The target is an HPt domain-containing protein from Rhodoblastus: MSLAHDEQNRSAPSCPIDLVHLSRQTMGDRALEHEVLALFERQASHIGGKLTTLETGADHVVRADLAHKLKGSARAVGAFAVAKAAENYEHSARAGLMRAMDSRQLQEALAEALGALRELNG

The starting binder is an antibody Fv: VH: QVQLQQSGAELVKPGASVKISCKASGYIFSFLIFNWVKQRPGKGLEWIGQIVPLYGEANYNGKFKGKATLTADKSSSTAYMQFSSLTSEDSAVYFCARGLLFFSGQLSYWGQGTTLTVSS VL: DIQMTQTTSSLSASLGDRVSISCRASQDIVDFLNWYQQKPDGTVKLLIHYADTLHSGVPSRFSGSGFGTDYSLTITNLEQEDIATYFCQQSLSSTVTFGAGTKLEIK

This is the structural model for those sequences.
Amino acid sequence: MSLAHDEQNRSAPSCPIDLVHLSRQTMGDRALEHEVLALFERQASHIGGKLTTLETGADHVVRADLAHKLKGSARAVGAFAVAKAAENYEHSARAGLMRAMDSRQLQEALAEALGALRELNG
Amino acid sequence: QVQLQQSGAELVKPGASVKISCKASGYIFSFLIFNWVKQRPGKGLEWIGQIVPLYGEANYNGKFKGKATLTADKSSSTAYMQFSSLTSEDSAVYFCARGLLFFSGQLSYWGQGTTLTVSS
Amino acid sequence: DIQMTQTTSSLSASLGDRVSISCRASQDIVDFLNWYQQKPDGTVKLLIHYADTLHSGVPSRFSGSGFGTDYSLTITNLEQEDIATYFCQQSLSSTVTFGAGTKLEIK
């Protein structure tokens, strides 16, 4: 948990979703922005949950395909930290090298992005 | 709402090239992902590839690499599929179908299909 | 490529019946499974996405189920308009693949 008092001295917190990117991609259409963010939230939650419940013997191709799909949708909505973490995860999974750091970084990025989405819907 | 209107039927000779169009009537053309699907008479559906107009990026089924070329024109809100070196095996109905950028992969709306006949 | 298998190529049933159409993937596709209806006139419509989510405007007598590699489409209270060929499709992989289709006829 980051310290809330340390963040009081910044003009704005870092944003897990780049809203300028999203607004540019949707040409300012707020209904489309809501639809795209809702689709991302659903898919990111589904993939994130599946990646934590897959057994050790699960096919690394499935893990790579899930990460690849998450990377694409994250780039589309401006969740660039998720996209980068998913890219690293995908690379390791396709090589058959599942590293704890890649999994941890992806889950942390997902948690930040999904948390931000809940606040935007709030 | 988005509607997809495809160009009309084509009758061509072996060895020719053809370009099939798919015009979107909808709001944000660049946000669509256009998929192309082949269906030979009495056969199932075969995915050819997709194009993302926003990035100009196309991704192909390996079977159709070098055979099909996917392009898009933002000014006319139209996606294109060009075939080259046509043979009788290319005679089929060709569908365009659209989804949203990188989400779910569902093909939510389909064009009416374009019949291609390759005949000597 | 992920192969999608619909072992039943055609199916006959009576009006009002309940039918199920099976689809099997060559690997776990993690609910990234969609169902399409192709009417005799050639028109294609999405019925189900994410394995069990009904597409907007599709009658509730259609439903999807399954997980992992095994999925099914169920149609209850069959109507004349349900005469069609039904295709499953996986969208997990960047290379999209379809099942061969199951043709539904009503006696």

The site is largely helical. A hydrophobic patch around V36, L39, F40 and V77 faces the heavy chain's third complementarity-determining loop, CDR-H3, while the light chain meets a more mixed surface that includes Q43, H46, L66 and K69. We mark the antibody's heavy and light chains H: and L: and leave target residues without a prefix, numbering sequentially along each chain. Every structure and binding effect here is a computed estimate, and nothing has been measured.

Each variant is compared with the working design, the best one so far.

## Variant 1: L:S91D

Once L:S91D is in the sequence, predicted affinity is essentially unchanged. This CDR-L3 position hydrogen-bonds to K69 through its backbone, with either serine or aspartate. An acid near a lysine sounds attractive, but no salt bridge appears. We keep the serine.

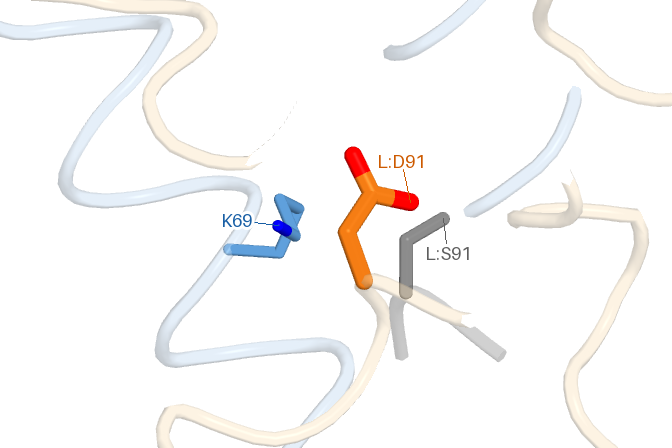
L:S91D beside K69, with the old side chain in gray, the new one in orange and the target in blue. Dashes in these pictures mark polar contacts in a single prediction; the text counts only contacts that most of the models share.

## Variant 2: L:T53S

For L:T53S, the computed verdict on binding is neutral. The CDR-L2 threonine hydrogen-bonds to R42, whereas serine, despite keeping a hydroxyl, finds no lasting partner. That bond seems to contribute little, and the working design stays as it is.

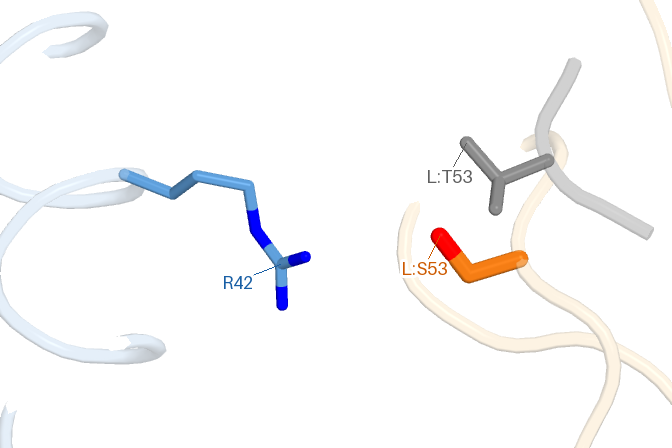
L:T53S and the target's R42.

## Variant 3: H:L54E

Now the binder carries H:L54E, and the model predicts impaired binding. The CDR-H2 leucine only grazes Q25, and glutamate loses even that. Elsewhere, H:F31 leaves Q25, L:V30 stops resting against H46, and the L:D28 salt bridge to K50 breaks, although H:F29 reaches V36 and L:T53 leans against R42. The cost may lie in this wider rearrangement. Leucine stays.

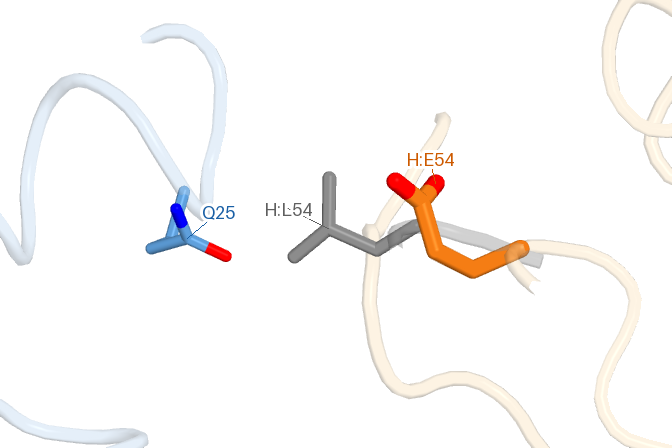
H:L54E with Q25 of the target.

## Variant 4: H:F103S

Applied to this binder, H:F103S is predicted to benefit binding. The CDR-H3 phenylalanine lies against V36, L39, F40, S73 and V77. Serine gives all that up and makes a backbone hydrogen bond to Q43. Meanwhile, H:Y55 settles against R75 and bonds to the backbone of A76, and the H:L101 backbone bonds to S73, while L:V30 slips off H46.

Why remove an aromatic ring from a hydrophobic patch? Look at its neighbor, H:F102, which starts beside G72 and now lies against V36, L39 and S73. A plausible reading is that the smaller residue lets the loop reseat, with another ring taking over the patch. This becomes our working design.

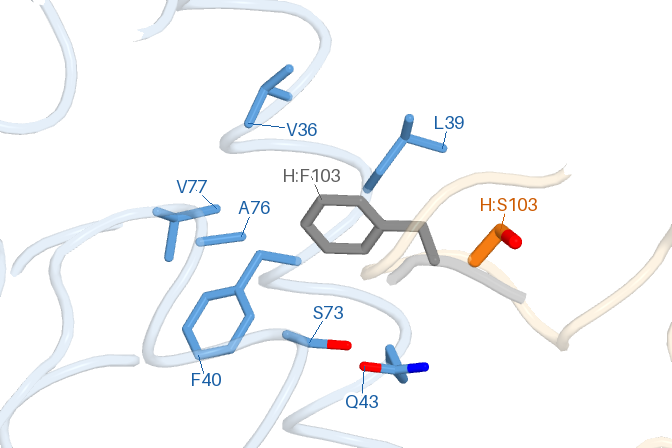
H:F103S among V36, L39, F40, Q43, S73, A76 and V77.

## Variant 5: H:F29Y

Adding H:F29Y should make little difference to binding. Neither ring at this CDR-H1 position holds a stable contact with the target, so the extra hydroxyl has no evident job there. L:V30 regains H46, but we do not carry the substitution forward.

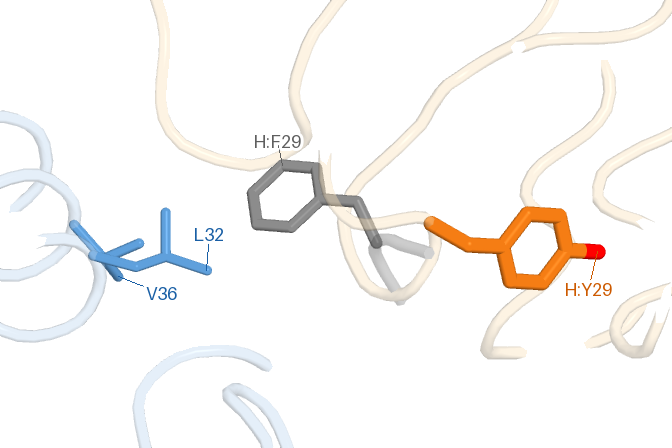
H:F29Y shown with L32 and V36 of the target.

## Variant 6: L:S91G

Introducing L:S91G leaves the modelled affinity about where it is. Even without a side chain, the backbone bond to K69 survives. H:F102 picks up F40, while H:L101 loses A76 and L:Y50 loses a hydrogen bond to H46. These shifts may offset one another, and serine remains.

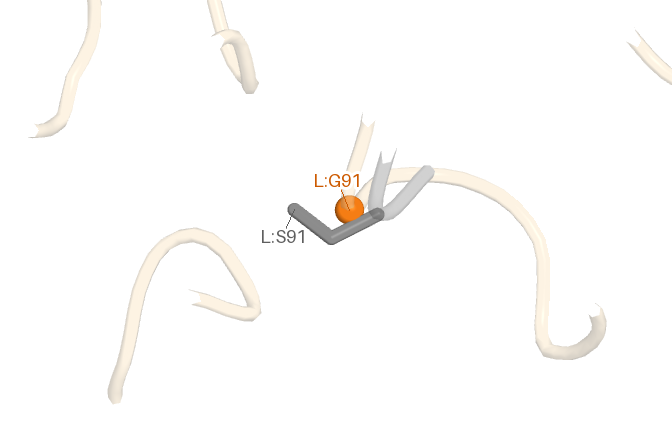
L:S91G, with no target residue near enough to be drawn.

## Variant 7: H:F31L

With H:F31L in place, we expect similar affinity. In the working design this CDR-H1 phenylalanine spans Q25, T26, V36 and A76; the smaller leucine touches Q25 and L32. The hydrogen bonds from H:Y55, H:L101 and H:S103 disappear. The light chain may compensate, as L:V30 meets H46, L:F32 meets Q43 and L:D52 forms a salt bridge with R42. We retain phenylalanine.

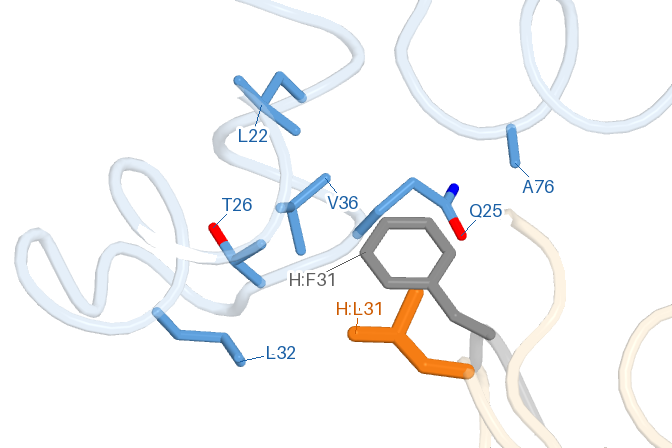
H:F31L amid the target's L22, Q25, T26, L32, V36 and A76.

## Variant 8: L:S91Q

Looking at L:S91Q, the predicted effect on binding is neutral. Glutamine keeps the same backbone bond to K69, and its longer side chain adds no contact. Hydrogen bonds from H:L101, H:S103 and L:Y50 drop out, so the contacts alone do not explain the even result. We stay with serine.

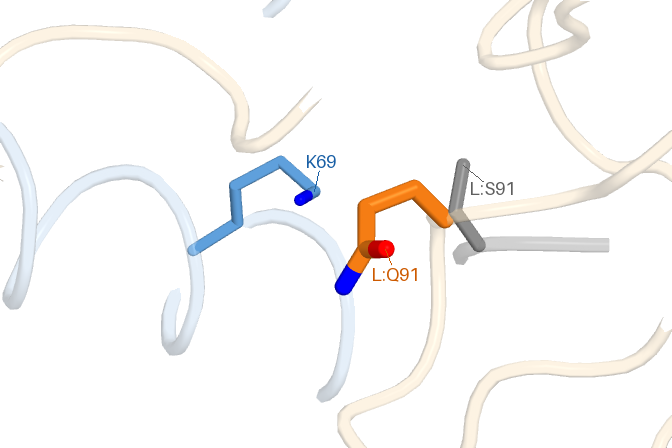
L:S91Q next to K69.

## Variant 9: H:L54R

The binder takes on H:L54R, with no net effect predicted for binding. Where leucine merely brushes Q25, the long arginine lies along it and forms a hydrogen bond. H:S104 also bonds to K69, but H:Y55, H:L101 and H:S103 lose their hydrogen bonds. This looks like an even trade, and we do not adopt it.

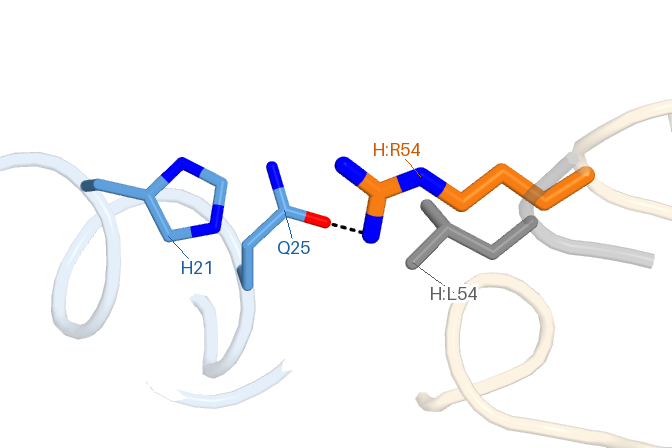
H:L54R with H21 and Q25 of the target.

## Variant 10: H:S103T

In this binder, H:S103T is predicted to be neutral for binding. Threonine preserves the backbone bond to Q43 and, with its extra methyl group, adds contact with L39. The position apparently accepts either small polar residue, and serine stays.

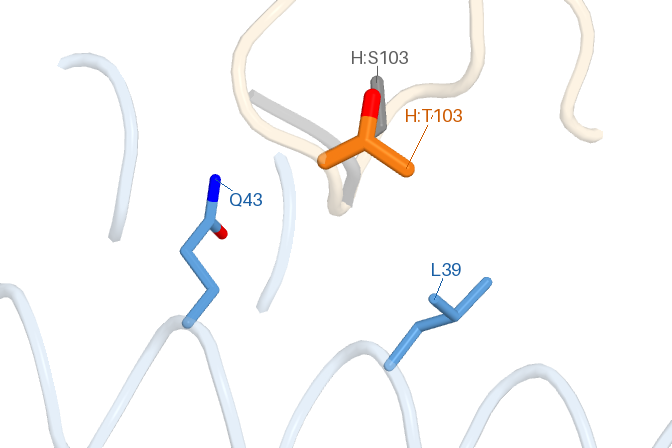
H:S103T near L39 and Q43.

## Variant 11: H:F102Y

Adding H:F102Y should leave binding about as tight as before. Tyrosine keeps the CDR-H3 ring against V36 and L39 but loses S73, and its hydroxyl finds no partner on this mostly nonpolar surface. The H:S104 backbone bonds to K69, while the hydrogen bonds from H:Y55, H:L101 and H:S103 vanish. Either ring seems serviceable, and we keep phenylalanine.

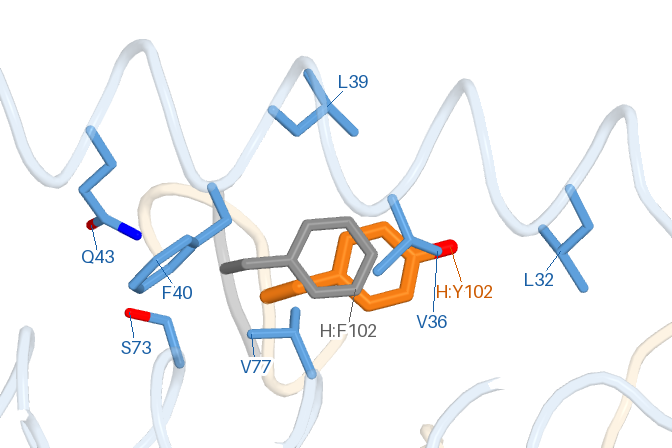
H:F102Y with the target's L32, V36, L39, F40, Q43, S73 and V77.

## Variant 12: L:D28V

Introducing L:D28V leaves computed affinity much the same. This CDR-L1 aspartate pairs with K50 in the starting complex, but in the working design it only skims V62. Valine does likewise, and H:L101 loses A76. There seems to be too little contact for charge or hydrophobicity to matter, so aspartate remains.

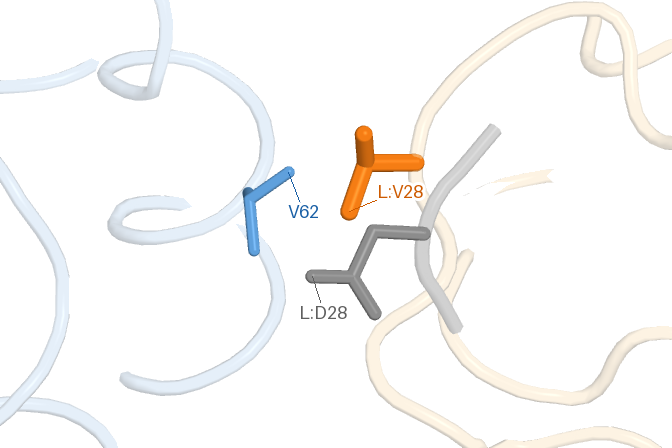
L:D28V alongside V62.

## Variant 13: H:L54E

When H:L54E enters the design that already carries H:F103S, predicted affinity is about unchanged. Glutamate now keeps leucine's light touch on Q25. H:Y55 loses R75 and its bond to A76, while L:V30 regains H46. The same substitution is unfavorable in the starting design, so its effect appears to depend on the surrounding interface. We keep leucine.

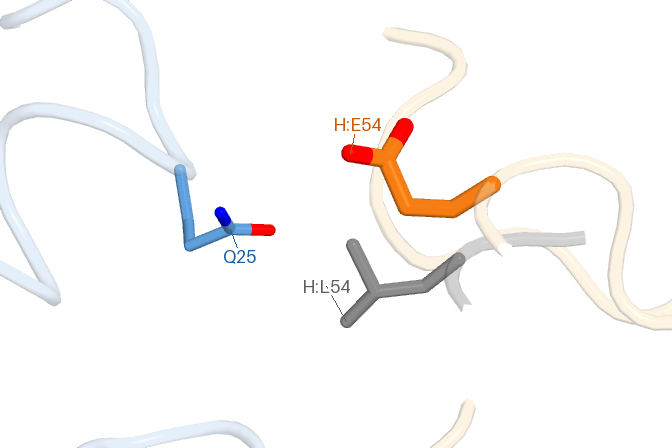
H:L54E and nearby Q25.

## Variant 14: L:F32Y

For L:F32Y, the modelled verdict on binding is favorable. The CDR-L1 phenylalanine rests against I47, L66 and K69; tyrosine holds L66 and K69 and releases I47. L:V30 moves from K50 to V62, L:L92 also reaches V62, and H:F102 gains F40.

Tyrosine's polar tip could suit a surface where leucine meets lysine, but no hydrogen bond from the hydroxyl appears. The gain more plausibly comes from better seating of both chains. This is our new working design.

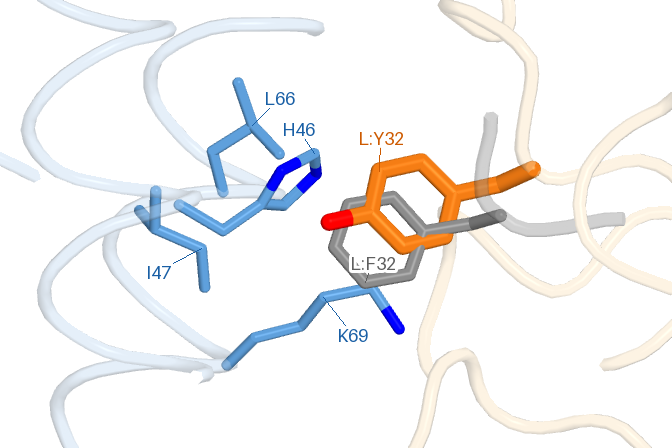
L:F32Y among H46, I47, L66 and K69.

## Variant 15: L:S94D

The binder now carries L:S94D, and no net change in binding is predicted. Serine in this part of CDR-L3 hardly reaches H68, whereas aspartate hydrogen-bonds to it. A polar bond at the edge of an interface may do little more than replace bonds to water. We leave the serine.

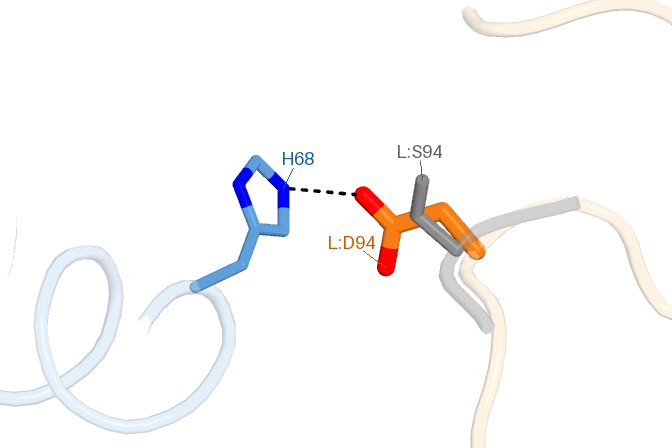
L:S94D with the target's H68.

## Variant 16: L:L92M

Applied to the working design, L:L92M is predicted to weaken binding. Both side chains at this CDR-L3 position lie against V62, D65 and L66. Methionine even adds a backbone bond to K69, and L:V30 regains K50, so the contacts do not account for the loss. Perhaps branched leucine fits more snugly than flexible methionine. Leucine stays.

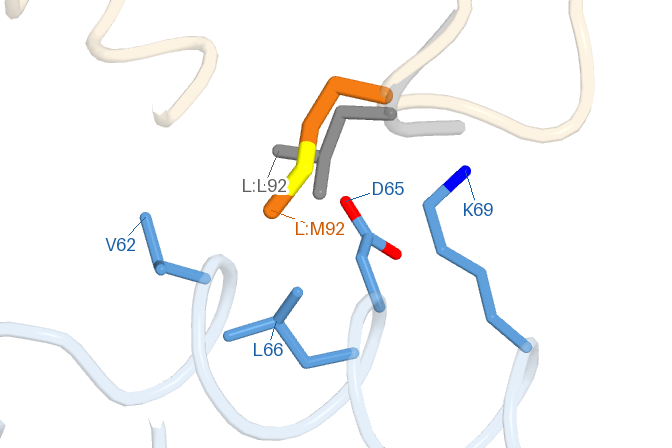
L:L92M against V62, D65, L66 and K69.

## The resulting design

The best design overall is H:F103S+L:F32Y, predicted to bind far better than the start, with a confidently modelled interface: VH: QVQLQQSGAELVKPGASVKISCKASGYIFSFLIFNWVKQRPGKGLEWIGQIVPLYGEANYNGKFKGKATLTADKSSSTAYMQFSSLTSEDSAVYFCARGLLFSSGQLSYWGQGTTLTVSS VL: DIQMTQTTSSLSASLGDRVSISCRASQDIVDYLNWYQQKPDGTVKLLIHYADTLHSGVPSRFSGSGFGTDYSLTITNLEQEDIATYFCQQSLSSTVTFGAGTKLEIK

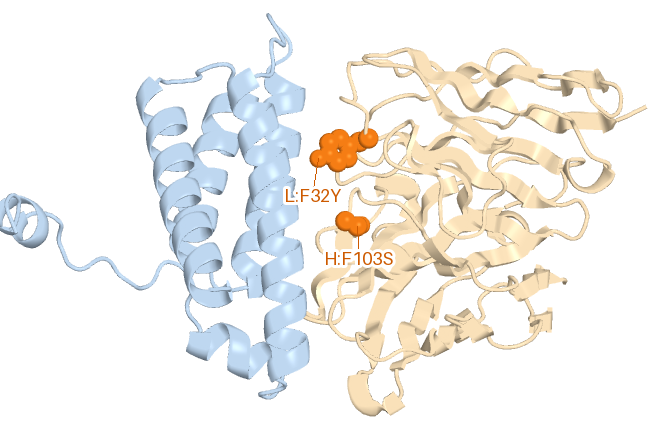
The whole final complex, with the target in pale blue, the binder in pale orange and the substituted side chains as orange spheres.

## What this target wants

On the heavy chain, the predictions favor an aromatic ring at H:102, where the final phenylalanine covers V36, L39, F40, S73, A76 and V77, with a small serine or threonine beside it at H:103. Around this core, H:F31 meets T26 and V36, and H:L54 meets Q25 and A76, though both tolerate some replacement. H:Y55 lies against R75 and A76 and bonds to the backbone of G72 and A76, H:E57 pairs with R75, and H:Y27 bonds to E35.

On the light chain, they favor tyrosine at L:32 against L66 and K69, and leucine at L:92 against V62, D65 and L66. L:V30 adds nonpolar contact with V62, and L:Y50 both touches and hydrogen-bonds to H46. L:91 holds K69 through its backbone and accepts every side chain tried. For H:Y27, H:Y55, H:E57, L:V30 and L:Y50, we have only the modelled contacts to go on, since none is varied.

The predictions argue against phenylalanine at H:103 and methionine at L:92, and suggest caution with glutamate at H:54. Extra polar bonds to Q25 or H68 bring no computed gain. What they favor is a well-seated ring on the hydrophobic patch, supported by a close light-chain fit along V62, L66 and K69.